# Binder recognition of a Deinococcus universal stress protein

The target was a nucleotide-binding universal stress protein of the UspA family, from Deinococcus.

Target sequence: MFRQVLVPVDFGVCSVRAVHHACDLVRAIGGSLTLLHVLEDVEDTSPDGEAARRAESRLRTLAGRSRRPAHVVVEPGHGRPVAQVILAVAARLRAELLVLGPHGQADPDSRQLGRVTRDLLLEARLPVQVVPGRWPLPGPPGARWRMLAGEG

Starting binder sequence: MISNFRELYEELLNGDTEEVFKKAREIAKSEKVKPGELRFAPSKDDDDNLIVYIYLNKYGDFSIIFWNKDR

Co-folded model of the target and the binder:
């Protein structure tokens, strides 16, 4: 179970922490990891465009920490709700698990779920893993996450 | 302070995420979930198709997996 893991990434602290958690998970139980970024309306969404190349490069940097072959996907949103794009990619890849942070980049300190994560919990037909936002962190090994997330 | 797993799902959707994570951590501790272990957290509701897992990684970080099978 959970042989195909998909992690949507908006490069905020919550999603970066989710990537690190997913890397540990697939290392522990086996499987493959795919990182997904949805290109939204404010950037050129051309697959050959600079926004796509920049997103792909950032995803590959995060993926390099898994020590396993990890796939990266940059998907144009084309005005669709981000959760809908994520679910379409999950179906296409036959993902068995979505791994999410509780918030997006815009409001990482909220005590309520971000819209994308809430929509995915309500709409997804596959297991959804929610990784706690970080601050305050409950465990000692997590201190490194603050530095990495701030750089991301 | 007995946890209901449907309550955790609904509280996460509509309420205070930090309270949900605190409760989930308490459950993981009381159930003695080990690092690297994926532990099924049972639901007792007969008409509830929600499956919940708690995962604790080797760094002490936990997460909650929700699976609504009725979709």
């Amino acid at each position: 179970m959970f042989r195909q893991v998909l992690v949507p990434v908006d490069f905020g602290v919550c999603s970066v922490r989710a990537v690190h958690h997913a890397c540990d998970l697939v290392r522990a139980i086996g499987g493959s990891l795919t990182l997904l970024h949805v290109l939204e309306d404010v950037e050129d969404t051309s697959p050959d465009g600079e926004a796509a190349r920049r997103a792909e490069s950032r995803l590959r940097t995060l993926a390099g920490r898994s020590r396993r072959p990890a796939h990266v996907v940059v998907e144009p949103g084309h005005g669709r709700p981000v959760a809908q794009v994520i679910l379409a990619v999950a179906a296409r890849l036959r993902a068995e698990l979505l791994v999410l942070g509780p918030h997006g980049q815009a409001d990482p300190d909220s005590r309520q779920l971000g819209r994308v994560t809430r929509d995915l919990l309500l709409e997804a037909r596959l297991p959804v893993q929610v990784v706690p936002g970080r601050w305050p962190l409950p465990g000692p090994p997590g201190a490194r996450w603050r530095m990495l997330a701030g750089e991301g | 302070m007995i946890s209901n797993f449907r309550e955790l799902y609904e509280e996460l959707l509509n309420g205070d995420t930090e309270e949900v994570f605190k409760k989930a951590r308490e459950i993981a501790k009381s159930e003695k979930v080990k690092p690297g272990e994926l532990r099924f957290a049972p639901s007792k509701d007969d008409d509830d198709n929600l499956i919940v897992y708690i995962y604790l990684n080797k760094y002490g970080d936990f997460s909650i997996i929700f699976w609504n099978k009725d979709r």

All structures here were predicted, and every verdict on binding was computed from them rather than measured.

## Variant 1

Leu13Asn and Phe21Tyr altered the starting binder's first and second helices. Leu13 had rested against target Arg118, Leu121 and Leu122, and Phe21 against target Pro102, Val130 and Pro132. The predicted effect was strongly negative, and the starting design remained the running best. The variant could not be placed reliably on the target. Both changes put polar groups at largely nonpolar contacts, so either could have been responsible.

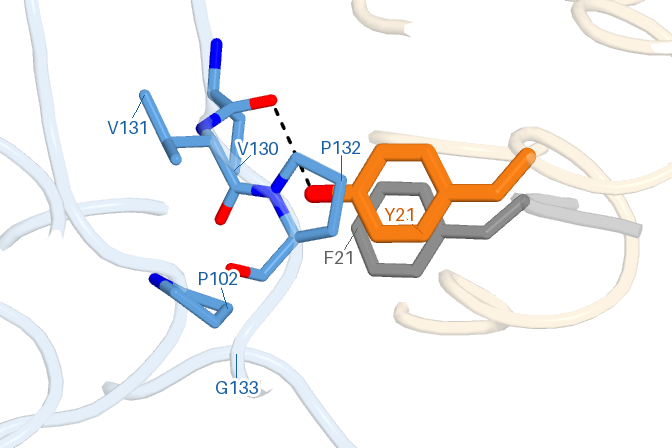
Binder Phe21Tyr near target Pro102, Val130 and Pro132, with the old side chain gray, the new one orange and target residues blue. Only one of the repeated predictions is pictured each time, with dashes for its possible hydrogen bonds; some don't hold up in repeat predictions, and the text doesn't count them.

## Variant 2

Leu12Met changed a first-helix residue touching target Leu113 and Leu121. Tyr55Phe changed a second-strand residue that lay against target His21 and Leu25 and hydrogen-bonded to Asp24. The pair was predicted to be beneficial and became the running best. Met12 additionally reached target Val130, while Phe55 gave up the hydrogen bond but contacted His21, Asp24, Leu25 and Ala28. Fuller nonpolar packing probably helped, though neither change was tested alone.

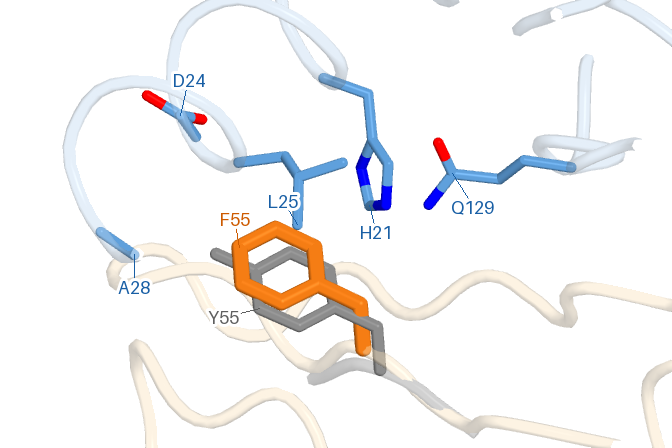
Binder Tyr55Phe with target His21, Asp24, Leu25 and Ala28.

## Variant 3

Asp16Leu replaced a loop residue salt-bridged to target Arg111, and Phe62Leu a third-strand ring touching target Pro132. The changes were predicted to be neutral and were not kept. Leu16 found no lasting partner, and Leu62 only grazed target His21 and Pro132. Neither the salt bridge nor the ring appeared essential.

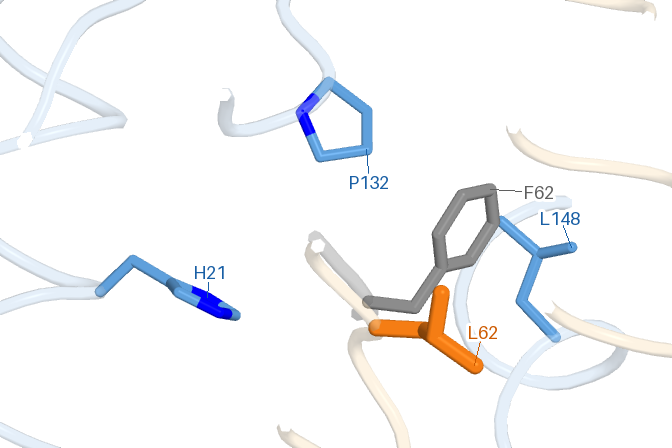
Binder Phe62Leu with target His21 and Pro132.

## Variant 4

Leu38Tyr altered the first strand, where leucine met target Phe2 and Ile29. Lys58Phe removed a loop charge close to the similarly charged target Arg27. This combination was predicted to be highly deleterious and was discarded. Phe58 reached target Ala28, but Tyr38 merely brushed Ala28 and Ile29, and binder Tyr53 lost target Phe2. Disrupted packing around Phe2 may have outweighed any relief of repulsion.

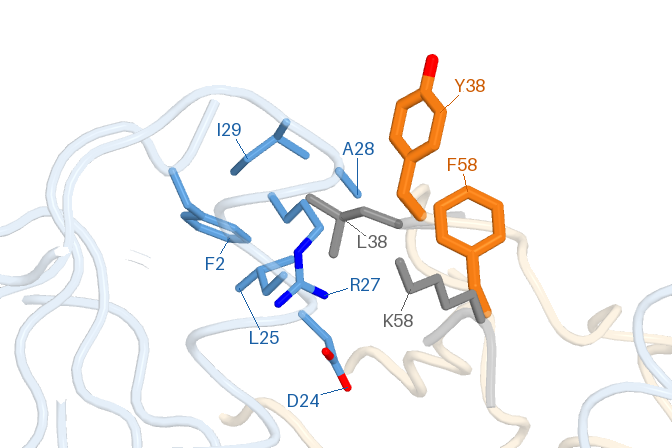
Binder Leu38Tyr and Lys58Phe with target Phe2, Arg27, Ala28 and Ile29.

## Variant 5

Glu18Asn changed a second-helix residue touching target Arg111. Phe66Tyr added a hydroxyl to a third-strand residue that contacted target Leu121 and paired its backbone with Val128. The predicted effect was sharply negative, so neither was retained. Tyr66 preserved those contacts, Asn18 only skimmed target Arg111 and Trp135, and binder Met12 lost target Leu121. A hydroxyl in nonpolar surroundings may have been costly, but the contacts did not settle the cause.

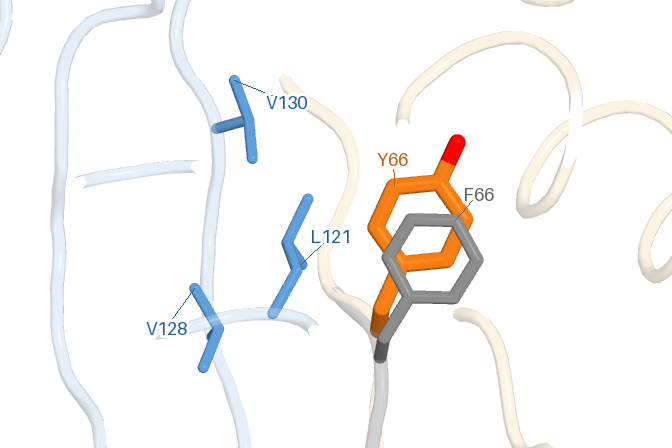
Binder Phe66Tyr with target Leu121, Val128 and Val130.

## Variant 6

Glu19Ala shortened a second-helix residue that scarcely reached target Arg111, while Leu38Lys replaced the leucine against target Phe2 and Ile29. The variant was predicted to be strongly deleterious and was dropped. Neither new residue held a contact, and binder Tyr53 again lost target Phe2. Since Glu19 had contributed little contact, a charge facing the hydrophobic patch was the likelier culprit.

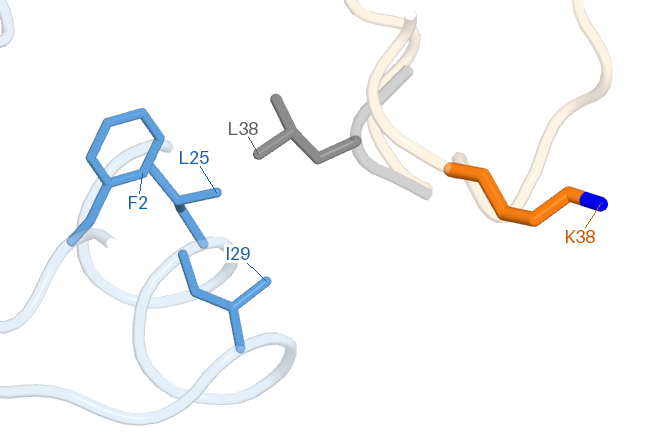
Binder Leu38Lys with target Phe2, Leu25 and Ile29.

## Variant 7

Thr17Glu altered the second helix, where threonine lay along target Arg111, Gln112 and Leu113 and hydrogen-bonded to the Arg111 backbone. Phe55Ser removed the ring covering target His21, Asp24, Leu25 and Ala28. A large negative effect was predicted, and the running best stood. Glu17 kept the backbone pairing and gained a hydrogen bond to target His103, but Ser55 only grazed target Gln129. Serine was probably too small to cover the target helix.

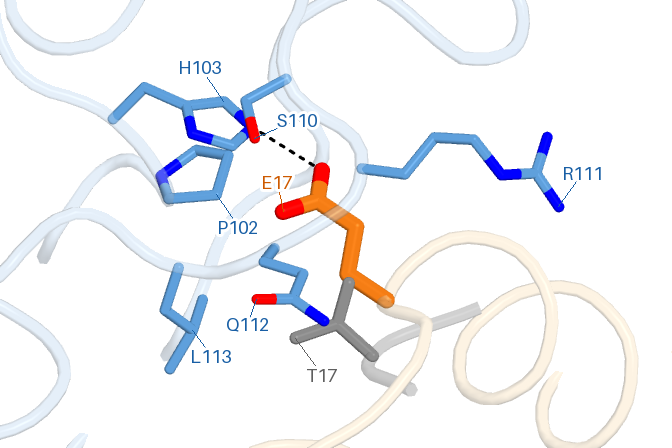
Binder Thr17Glu with target Pro102, His103 and Arg111.

## Variant 8

Leu13Ala trimmed a side chain touching target Leu121 and Leu122, and Phe55Leu replaced the ring against the target's His21–Ala28 stretch. Together they were predicted to be deleterious and were not adopted. Ala13 kept its backbone hydrogen bond to target Arg118 and its Leu122 contact but lost Leu121. Leu55 made only glancing contact with target Leu25 and Gln129. Both remained nonpolar, suggesting that size and shape mattered too.

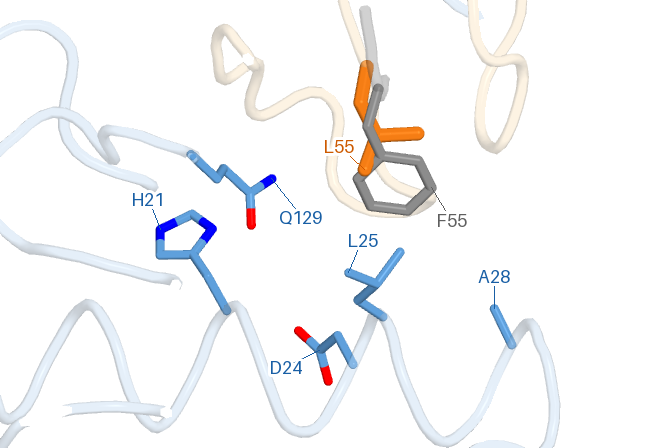
Binder Phe55Leu with target His21, Leu25 and Gln129.

## Variant 9

Met12Arg changed the residue lying among target Leu113, Leu121 and Val130. Phe66Val shrank another partner of Leu121, whose backbone paired with target Val128. The predicted effect was severely negative, and the variant was set aside. No dependable binding arrangement emerged. Burying a charge or removing a ring could each have spoiled this hydrophobic cluster.

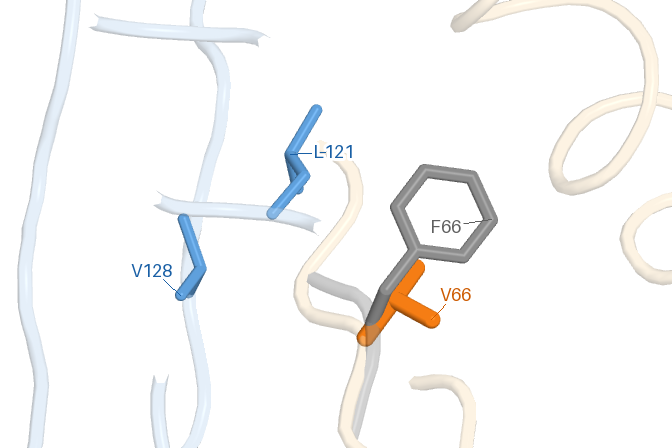
Binder Phe66Val with target Leu121 and Val128.

## Variant 10

Phe55Tyr restored the original ring against the target's His21–Ala28 stretch, and Asp61Arg replaced a third-strand residue in marginal contact with target His21. The predicted effect was neutral, leaving the running best unchanged. Tyr55 touched target His21 and Leu25 and hydrogen-bonded to the Asp24 backbone, while Arg61 reached target Trp135. Either ring seemed acceptable, hinting that Met12 contributed to the earlier gain, although Arg61 could have masked a loss.

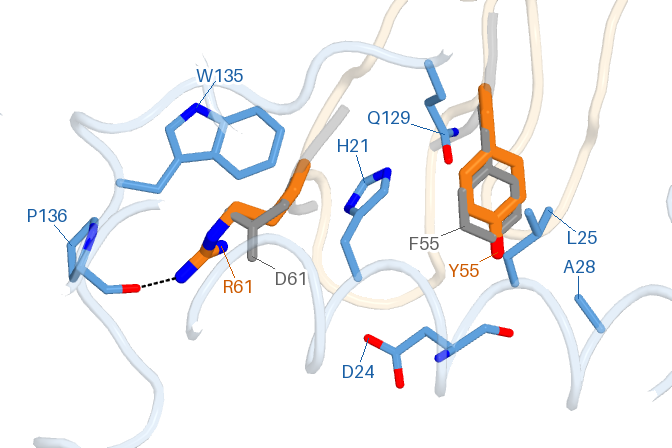
Binder Phe55Tyr and Asp61Arg with target His21, Asp24, Leu25 and Trp135.

## Variant 11

Asn57Ile replaced a second-strand residue that touched target His21 and hydrogen-bonded to Asp24. Tyr59Lys changed a loop residue also resting on Asp24. The pair was predicted to be highly deleterious and was rejected. Ile57 stayed against both target residues without the hydrogen bond, and Lys59 had no persistent partner. A nonpolar group beside the target's carboxylate may have been unfavorable, as may the loss of the ring.

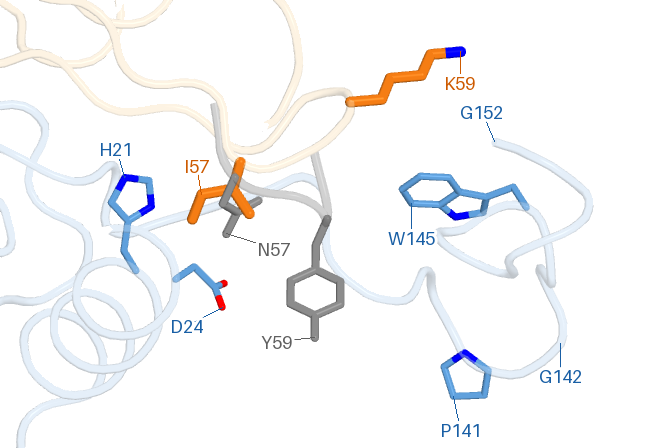
Binder Asn57Ile and Tyr59Lys with target His21, Asp24 and Pro141.

## Variant 12

Thr17Ile and Glu18Asp changed second-helix neighbors, the former lying along target Arg111 to Leu113 and the latter touching Arg111. They were predicted to be neutral and were not carried forward. Ile17 kept the backbone pairing with Arg111 and added target Pro102, while Asp18 formed salt bridges with target Arg111 and Arg134. Such ion pairs may have gained little in competition with water.

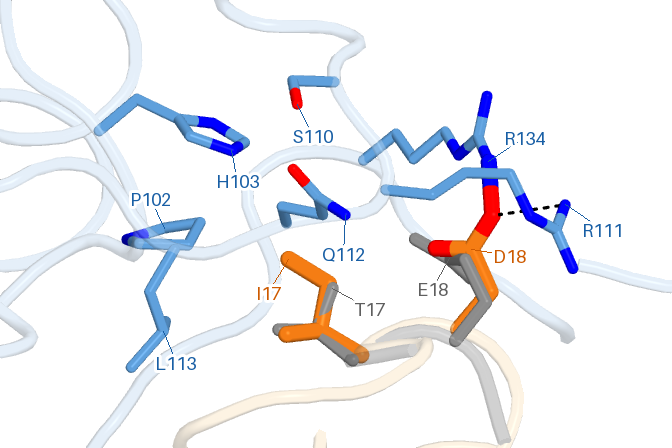
Binder Thr17Ile and Glu18Asp with target Pro102, Arg111 and Arg134.

## Variant 13

Asn14Tyr replaced a first-helix residue hydrogen-bonded to target Arg118, and Thr17Ser removed a methyl group beside target Arg111 to Leu113. The prediction was again neutral, and the running best stayed. Tyr14 only brushed target Gln112, Arg118 and Leu122. Ser17 lost threonine's packing but kept its hydrogen bonds to the Arg111 backbone, and binder Glu19 gained a salt bridge to Arg111. The lost contacts were apparently dispensable or compensated.

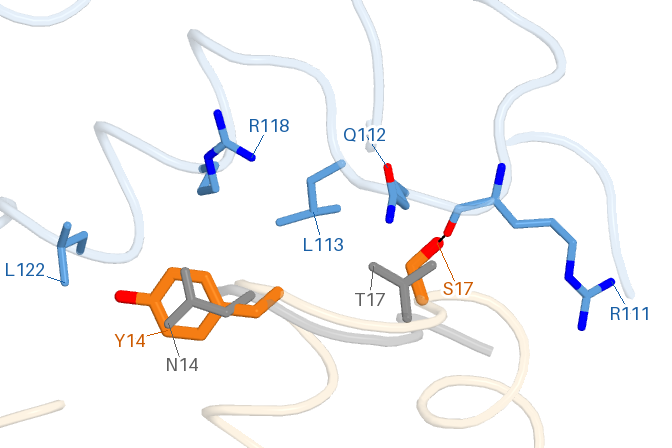
Binder Asn14Tyr and Thr17Ser with target Arg111, Gln112, Arg118 and Leu122.

## Variant 14

Tyr9Arg changed a first-helix residue that rested on target Leu121 and hydrogen-bonded to its backbone. Ile65Lys altered a third-strand residue touching target Phe2, Leu97, Pro127 and Gln129. The predicted effect was negative, and both were discarded. The binder shifted: Arg9 kept only the hydrogen bond, while Lys65 lost Phe2 and approached target Arg3. Reduced packing and charge repulsion were both plausible causes.

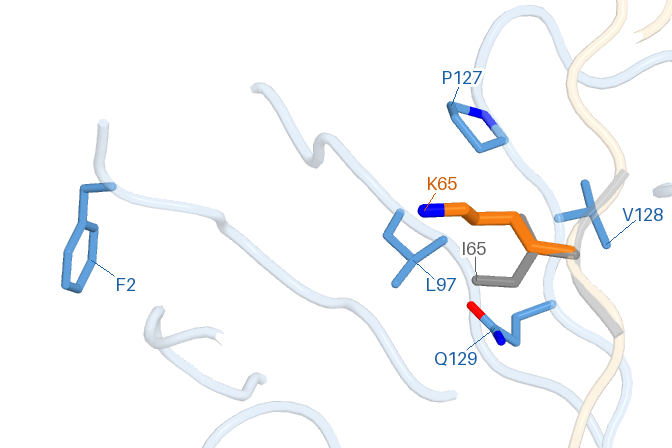
Binder Ile65Lys with target Phe2, Leu97, Pro127 and Gln129.

## Variant 15

Ser63Lys lengthened a third-strand residue that hydrogen-bonded to target His21 and Gln129 and touched Val131. It accompanied Phe66Val, at the contact with target Leu121 and Val128. These changes were predicted to be severely deleterious and were not kept. The binder had no credible placement. Lysine may have crowded the serine's site, but Phe66Val had also been present in variant 9 and might have sufficed to cause the loss.

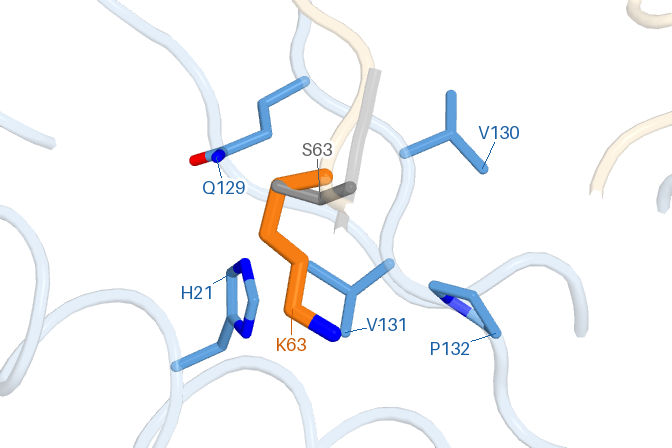
Binder Ser63Lys, overlaid on the earlier design's pose, with target His21, Gln129 and Val131.

## Variant 16

Tyr53Trp enlarged a second-strand ring touching target Phe2. Ile64Asp changed a third-strand residue whose backbone paired with target Val130. The predicted effect was strongly negative, so the running best remained. Trp53 kept Phe2 and added target Pro127, and Asp64 preserved the pairing, leaving the loss unexplained by contacts. Aspartate, which is poorly suited to strands and to burial, may have destabilized the binder.

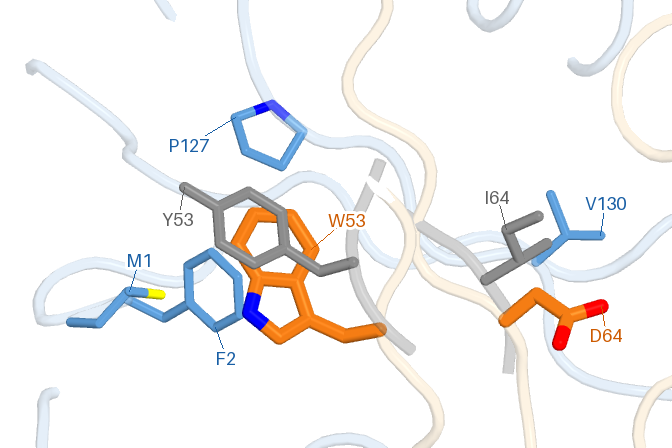
Binder Tyr53Trp and Ile64Asp with target Phe2, Pro127 and Val130.

## Variant 17

Phe62Pro replaced the ring touching target Pro132, and Arg71Lys changed the binder's last residue, which lay against target Glu123 and Arg125. The predicted effect was positive, and this variant became the running best. Pro62 only skimmed target His21 and Pro132. Lys71 kept Glu123, left Arg125 and hydrogen-bonded to the target's Leu122 backbone. Binder Asn57 lost its hydrogen bond to target Asp24, which binder Lys58 now touched. A better-seated terminus or a backbone stiffened by proline could explain the gain.

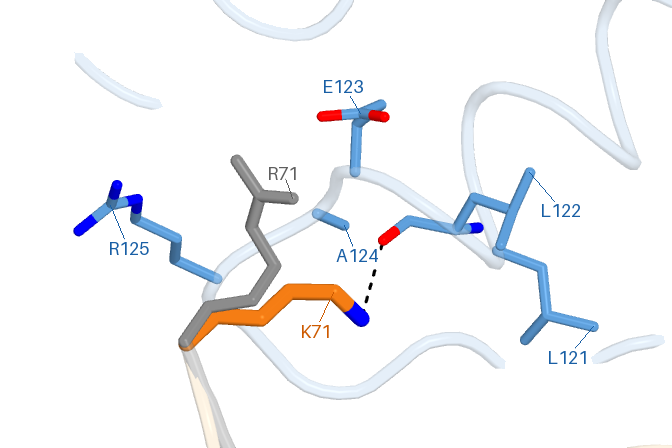
Binder Arg71Lys with target Leu122, Glu123 and Arg125.

## Variant 18

Thr17Ser again shortened the residue beside target Arg111 to Leu113, this time with Trp67His at a third-strand contact with target Pro127. The combination was predicted to be neutral and was not retained. Ser17 kept its hydrogen bonds to the Arg111 backbone, and His67 still met Pro127. A smaller ring seemed sufficient there.

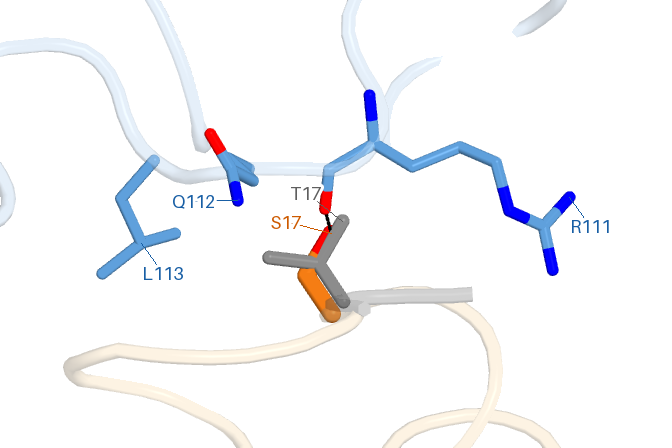
Binder Thr17Ser with target Arg111, Gln112 and Leu113.

## Variant 19

Thr17Tyr enlarged the residue along the target's Arg111 loop, while Phe55His put a polar ring where phenylalanine had covered target His21, Asp24, Leu25 and Ala28. The variant was predicted to be deleterious and was dropped. Tyr17 contacted more of the target, hydrogen-bonding to His103 and the Ser110 backbone. His55, however, only grazed target His21, Leu25 and Gln129, and binder Leu38 lost target Leu25 and Ile29. As with serine and leucine, poor coverage at position 55 was the likelier cause.

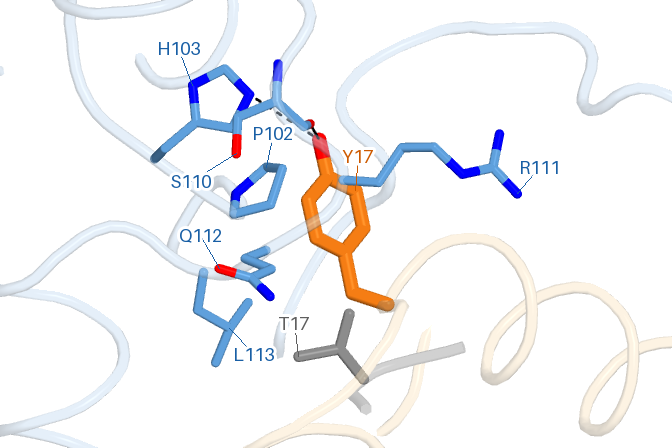
Binder Thr17Tyr with target Pro102, His103, Ser110 and Arg111.

## What the predictions favored

The best design overall was variant 17, carrying Leu12Met, Tyr55Phe, Phe62Pro and Arg71Lys. It was predicted to improve on the start, and its interface was modelled with confidence.

Final binder sequence: MISNFRELYEEMLNGDTEEVFKKAREIAKSEKVKPGELRFAPSKDDDDNLIVYIFLNKYGDPSIIFWNKDK

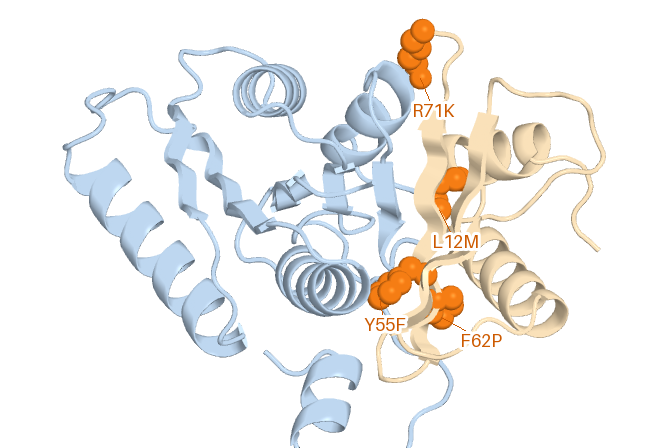
The final complex, with the target pale blue, the binder pale orange and side chains differing from the start as orange spheres.

Because changes came in pairs, preferences at single positions remained inferences. The predictions favored a binder strand paired through the backbones of Ile64 and Phe66 with target Val130 and Val128, flanked by hydrophobic packing. On one side, binder Tyr9, Met12, Leu13 and Phe66 gathered around target Leu121, and binder Phe21 covered target Val130 to Pro132. On the other, binder Leu38, Tyr53 and Ile65 met target Phe2, while phenylalanine or tyrosine at binder position 55 covered target His21 and Leu25. Small polar residues, binder Ser63 and Asn57, suited the surface formed by target His21, Asp24 and Gln129.

Binder positions 14, 16, 17, 62 and 67 tolerated substitution, and extra contacts along the target's Arg111 loop brought no evident predicted gain. The predictions weighed against charges at binder positions 9, 12, 38 and 63 to 65, added polarity or altered size at 13, 21, 38 and 66, and anything smaller than a six-membered aromatic ring at 55. Above all, they favored keeping the paired strand and its well-fitted nonpolar neighbors intact.